The target is the catalytic subunit of bacterial molybdopterin synthase.

Target sequence: MSNFIISPQPIEDIDIIAKVSTRQSGGYVIFDGRVRDHNENRDVTHLQYQAYEALAVKEGDRIIAEAFDKFNIHKVFCAHRTGDLQIGDSAVRLIVGAKHRGTAFDACEYIIDELKIRVPIWKNEHYTDGSSGWVECHECSKHAHHHKES

Starting minibinder: ESPKLEQFKIWLERALKRLEREKENDEGYDEEYIRLLEGYIEFLKRKIREEEEKIRRRRRRRR

All structures and binding outcomes here are computational predictions, and none has been measured.

## Step 1: F43I

In the starting design, the first baseline, F43 on binder helix 2 rests against target Y52. F43I is predicted to be harmful. I43 only grazes target W122, and the backbone hydrogen bond from binder G39 to Y52 disappears, although binder Y40 gains W122. The shorter, branched side chain probably cannot replace the ring against Y52.

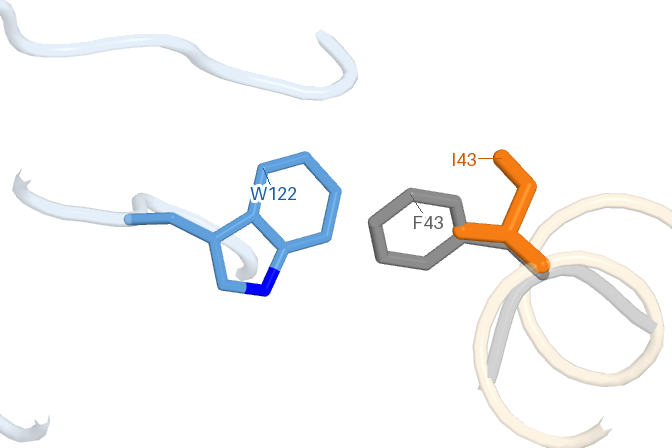
F43I near target W122, with the old binder laid onto the new pose; old side chains are gray, new ones orange and target residues blue. Only one of the repeated predictions is pictured each time, with dashes for its possible hydrogen bonds; only those that persist from model to model count as bonds in the text.

## Step 2: K4S+E32Y

Binder K4, on helix 1, lies against target W134, and E32, on helix 2, forms a salt bridge with target K58. The modelled interaction is essentially unchanged. S4 has no steady contact, Y32 packs against K58, and binder D30 loses its bridge to target R62. New packing, including binder Y40 on target W122, may offset the losses.

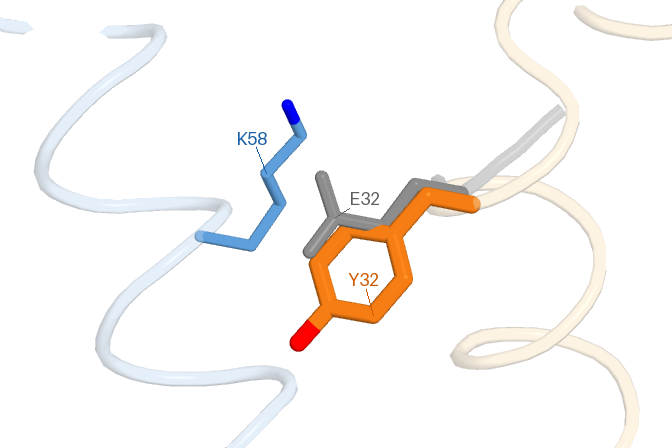
E32Y beside target K58.

## Step 3: Y33H+L36D

On helix 2, Y33 covers target L55, K58, E59 and R62 and hydrogen-bonds to E59, while L36 touches A54, L55 and K58. The modelled interaction gets much weaker, and no reliable pose emerges. A charge against nonpolar A54 and L55 is probably costly, but the smaller ring at 33 could also be responsible.

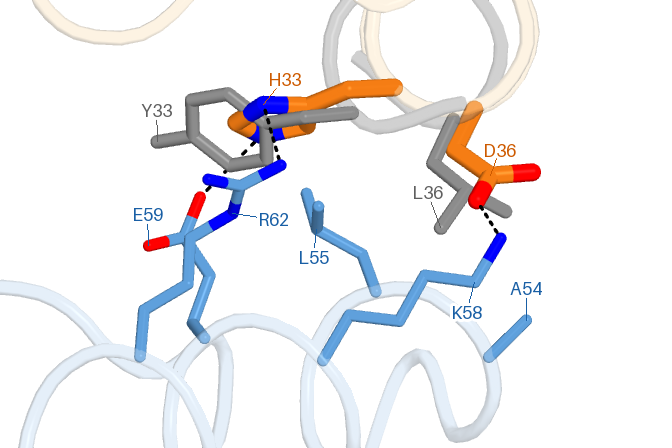
Y33H+L36D with target A54, L55, K58, E59 and R62.

## Step 4: Q7I+W11I

On helix 1, Q7 brushes target E136 and W11 packs against target W122. The pair is predicted to be harmless but brings no gain. I11 keeps W122 and adds C140, I7 lightly touches W122, V135 and C140, and binder F8 reaches W122. A large ring at 11 appears dispensable.

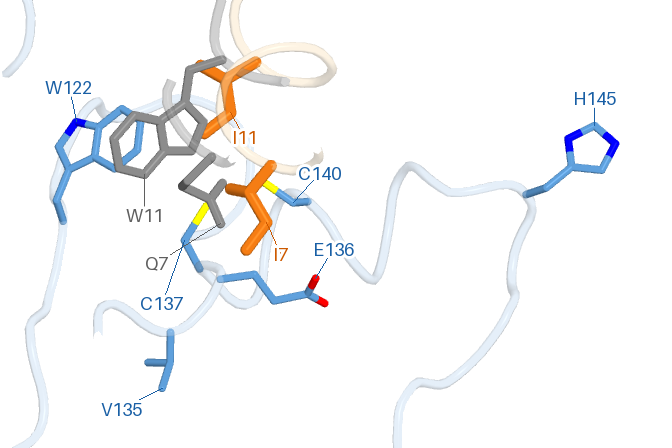
Q7I+W11I near target W122, V135, E136 and C140.

## Step 5: R14M

R14, on helix 1, forms a salt bridge with target E136. With methionine there, predicted binding holds level. M14 packs against target C140 instead, so either the bridge is worth little or nonpolar contact makes up for it.

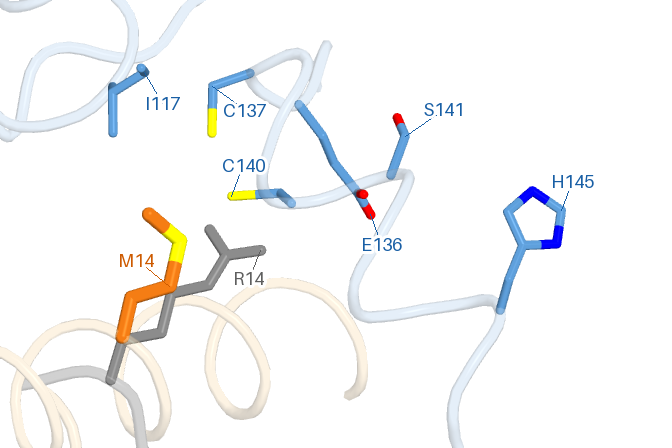
R14M near target I117, E136 and C140.

## Step 6: R18M+Y33R

R18, on helix 1, bridges to target E59, lies against R118 and hydrogen-bonds to its backbone. Binder Y33 spans the target helix from L55 to R62. This variant is expected to bind about as well as the baseline. The pose shifts, M18 packs against E59, and R33 takes over the E59 bridge despite sitting against positively charged R62. Binder D30 loses its R62 bridge. The changes may compensate for each other by keeping a positive partner for E59.

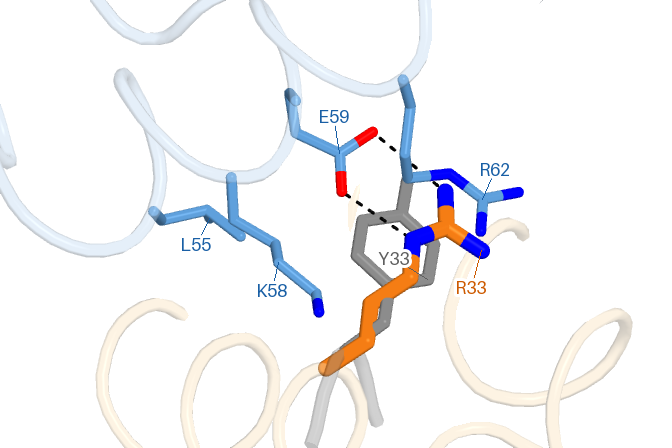
Y33R with target L55, K58, E59 and R62.

## Step 7: K4R+R14H+L36F

Binder K4 touches target W134, R14 pairs with E136, and L36 sits on A54, L55 and K58. The result is expected to be a weaker binder. R4 keeps W134, H14 meets I117, and F36 trades A54 for E59 as the pose moves. Binder W11 gains contacts with target K116, I117 and R118, but Y33 loses L55 and K58, and D30 loses K58. Bulk at 36 may displace its neighbors, though that change is not isolated.

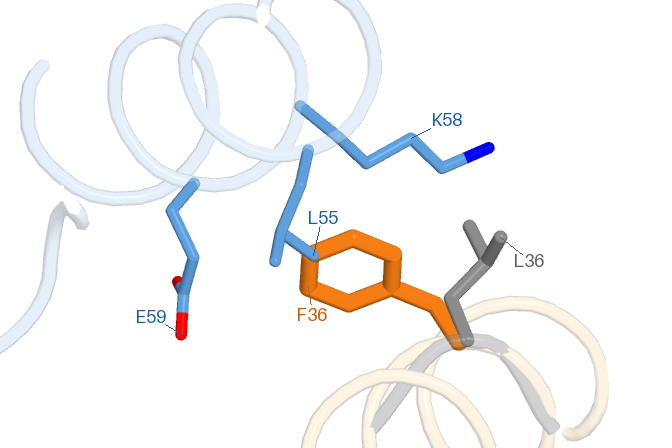
L36F with target L55, K58 and E59, the old binder laid onto the new pose.

## Step 8: I10S+E32Y

I10, on helix 1, has no steady target contact, while E32 pairs with target K58. The predicted effect is neutral. S10 also stays clear, Y32 just brushes A54, and binder D30 again loses R62. As in step 2, the E32 bridge looks optional.

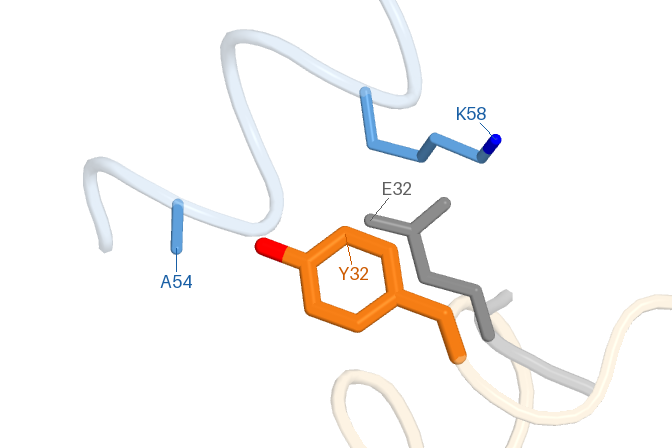
E32Y near target A54 and K58.

## Step 9: Y29A

Y29 lies in the loop between the binder's helices and makes no steady contact with the target. Trimming it to alanine is predicted to be helpful, and this variant becomes the baseline. A29 makes no steady contact either, so the contacts do not explain the gain. An effect on loop shape is one possibility.

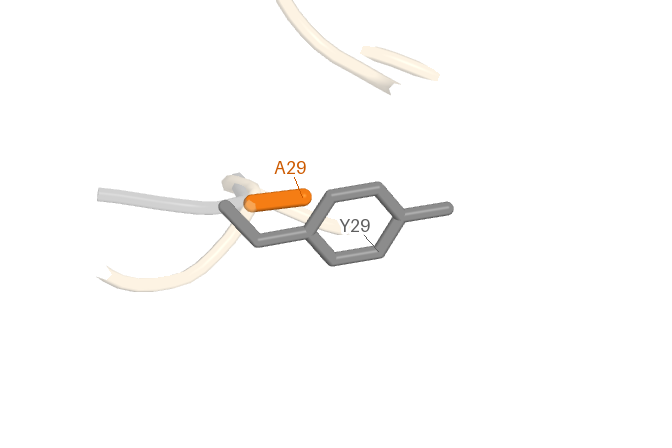
Y29A, with no target residue close enough to draw.

## Step 10: Q7I

Binder Q7, which skims target E136, now changes alone. The modelled interaction stays about the same. I7 grazes W134, V135 and C140, probably too lightly to matter.

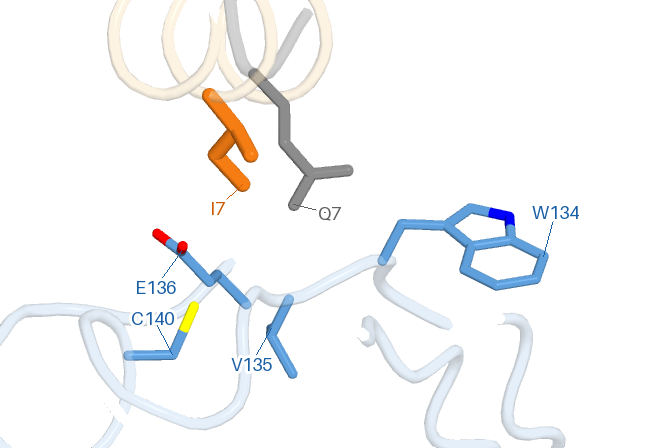
Q7I near target W134, V135, E136 and C140.

## Step 11: K4R+L36Y+Y40R

Binder K4 rests on target W134 and L36 on A54, L55 and K58. Y40, on helix 2, packs against Y52, L55 and P120. Together the changes are predicted to be very harmful, leaving no trustworthy pose. Arginine puts a charge on a largely nonpolar patch and tyrosine may crowd position 36, but their effects cannot be separated.

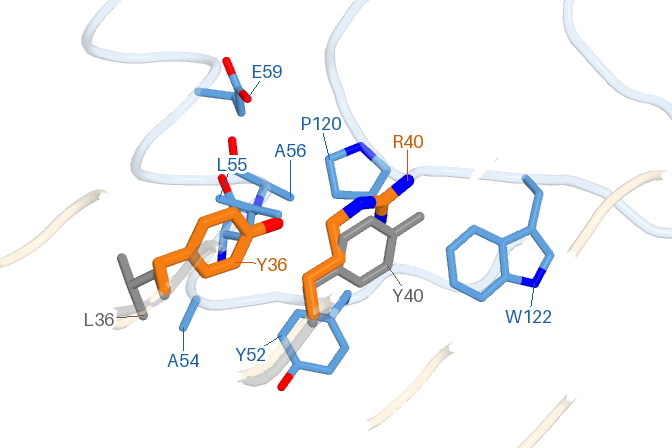
L36Y+Y40R near target Y52, A54, L55, P120 and W122, the variant laid onto the earlier design's pose.

## Step 12: R18H+D30T+Y33R

Binder R18 pairs with target E59 and hydrogen-bonds to the I117 and R118 backbone. D30, in the loop, bridges to K58 and R62, and Y33 covers the adjoining surface. This variant is expected to be a far weaker binder, and its placement is uncertain. Y33R was tolerated in step 6, which suggests trouble from H18, T30 or the combination. Without the negative charge of D30, R33 may be harder to accommodate beside K58 and R62.

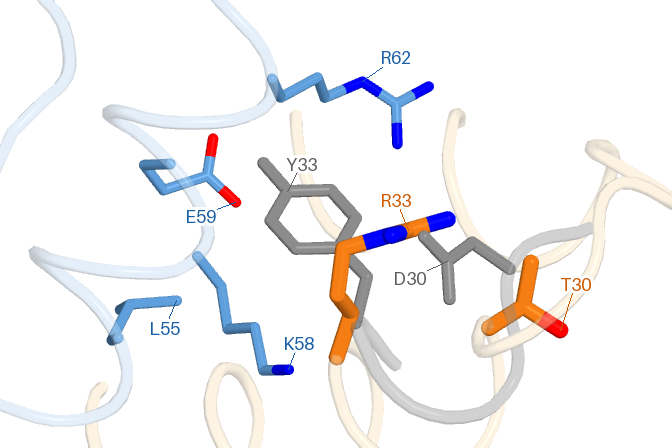
D30T+Y33R with target L55, K58, E59 and R62.

## Step 13: W11D+L36I

Binder W11 leans on target W122, and L36 contacts A54, L55 and K58. The modelled interaction gets stronger, and both changes join Y29A in the baseline. D11 hydrogen-bonds to W122, I36 keeps the leucine's partners, and binder Y40 gains W122. Aspartate can accept a hydrogen bond from the indole NH, while isoleucine preserves size and nonpolar character. Either could supply the gain. The new Y40 contact is a poor explanation by itself, since it also appears in steps 1 and 2.

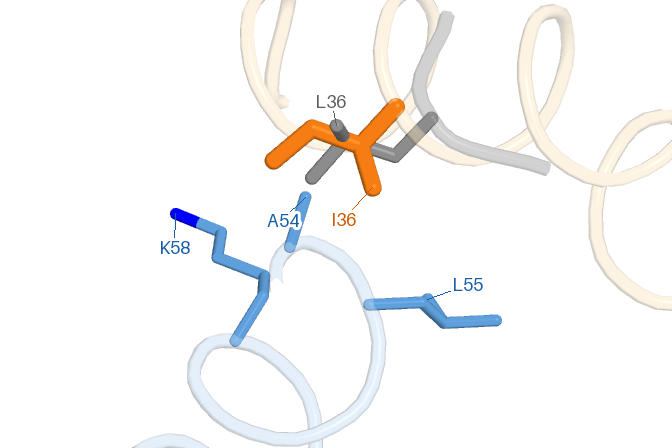
L36I with target A54, L55 and K58.

## Step 14: Q7I

In this baseline, binder Q7 packs against target E136. Isoleucine is again predicted to be harmless, with no benefit. I7 now packs against W134, V135 and E136, so broader contact here is apparently not enough.

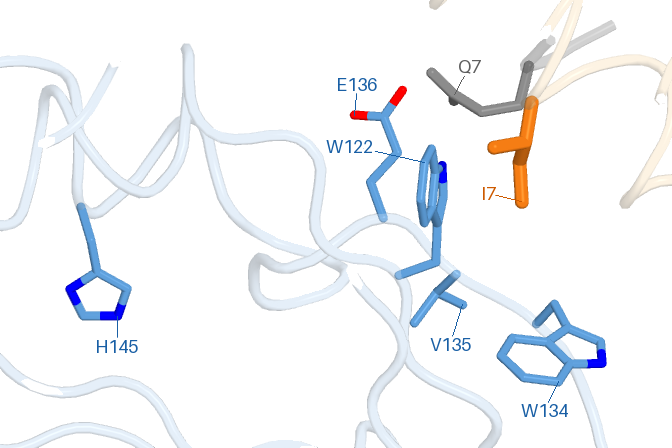
Q7I near target W122, W134, V135 and E136.

## Step 15: I10H

Binder I10 still has no steady partner on the target. Histidine makes little difference to predicted binding. H10 also stays out of steady contact, which probably explains the tolerance, and a new hydrogen bond from binder R14 to the target I117 backbone brings no evident gain.

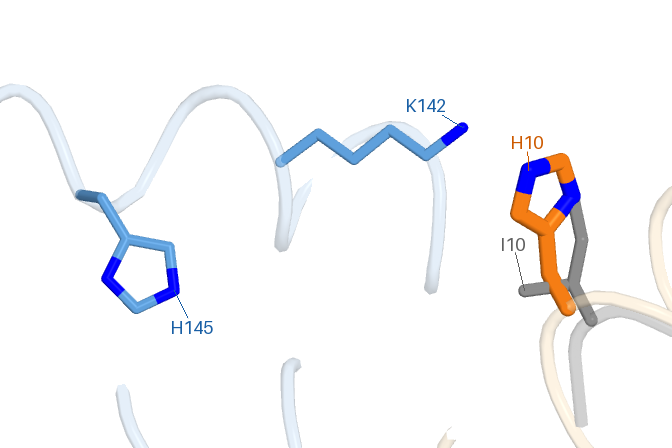
I10H near target K142 and H145.

## Step 16: P3V+E6R+Q7I

At the start of helix 1, P3 and E6 have no steady target contact, and Q7 rests on target E136. The trio is predicted to be helpful and is carried forward. V3 and I7 pack against W134 and E136, R6 forms a salt bridge with E136, and binder F8 gains W134. Nonpolar side chains suit the tryptophan, and reversing the charge at 6 suits the glutamate. Q7I alone was neutral, so the gain likely needs P3V, E6R or both, possibly together with I7.

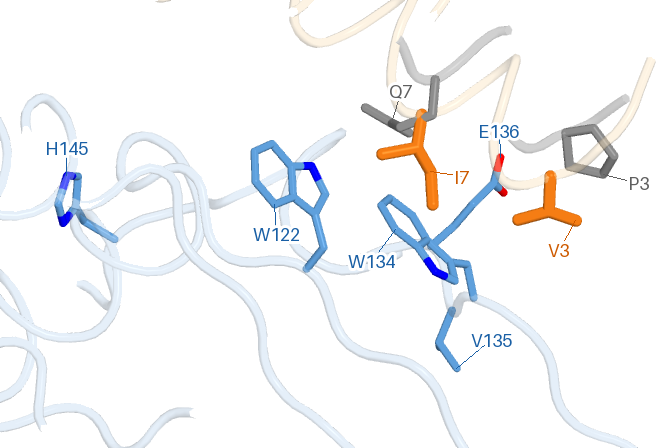
P3V+Q7I near target W122, W134, V135 and E136.

## What the predictions favor

The best design carries P3V+E6R+Q7I+W11D+Y29A+L36I. It has a confidently modelled interface and is expected to be a much stronger binder than the start.

Final sequence: ESVKLRIFKIDLERALKRLEREKENDEGADEEYIRILEGYIEFLKRKIREEEEKIRRRRRRRR

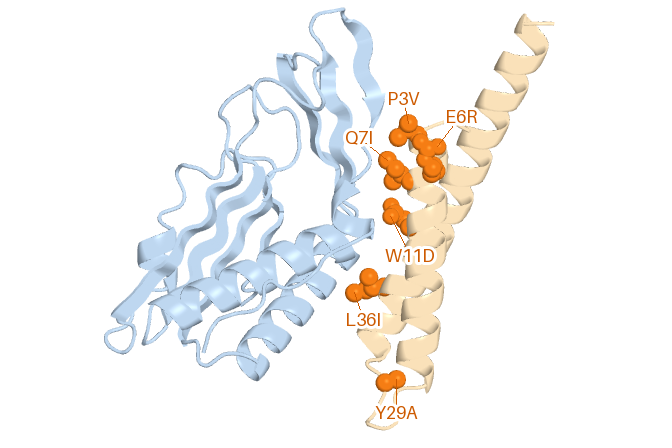
The final complex, with the target pale blue, the binder pale orange and side chains that differ from the start as orange spheres.

On binder helix 2, the predictions favor nonpolar cover for target Y52, A54, L55 and P120: aromatic Y40 and F43, L37, and a medium aliphatic side chain at 36. Avoid isoleucine at 43. Charge or rings at 36 and arginine at 40 are suspect, though each was tried only alongside other changes.

Target K58, E59 and R62 are met by binder Y33 and by complementary charges at R18, E22, D30 and E32. The bridge from E32 appears expendable, but changing 18, 30 and 33 together is best avoided.

On helix 1, the favored arrangement has V3, I7 and F8 against target W134, a positive side chain at 6 for E136, and a hydrogen-bond acceptor at 11 for W122, with the gains coming from grouped changes. Positions 4, 10 and 14 tolerate some substitution, and in the loop the predictions prefer alanine to tyrosine at 29.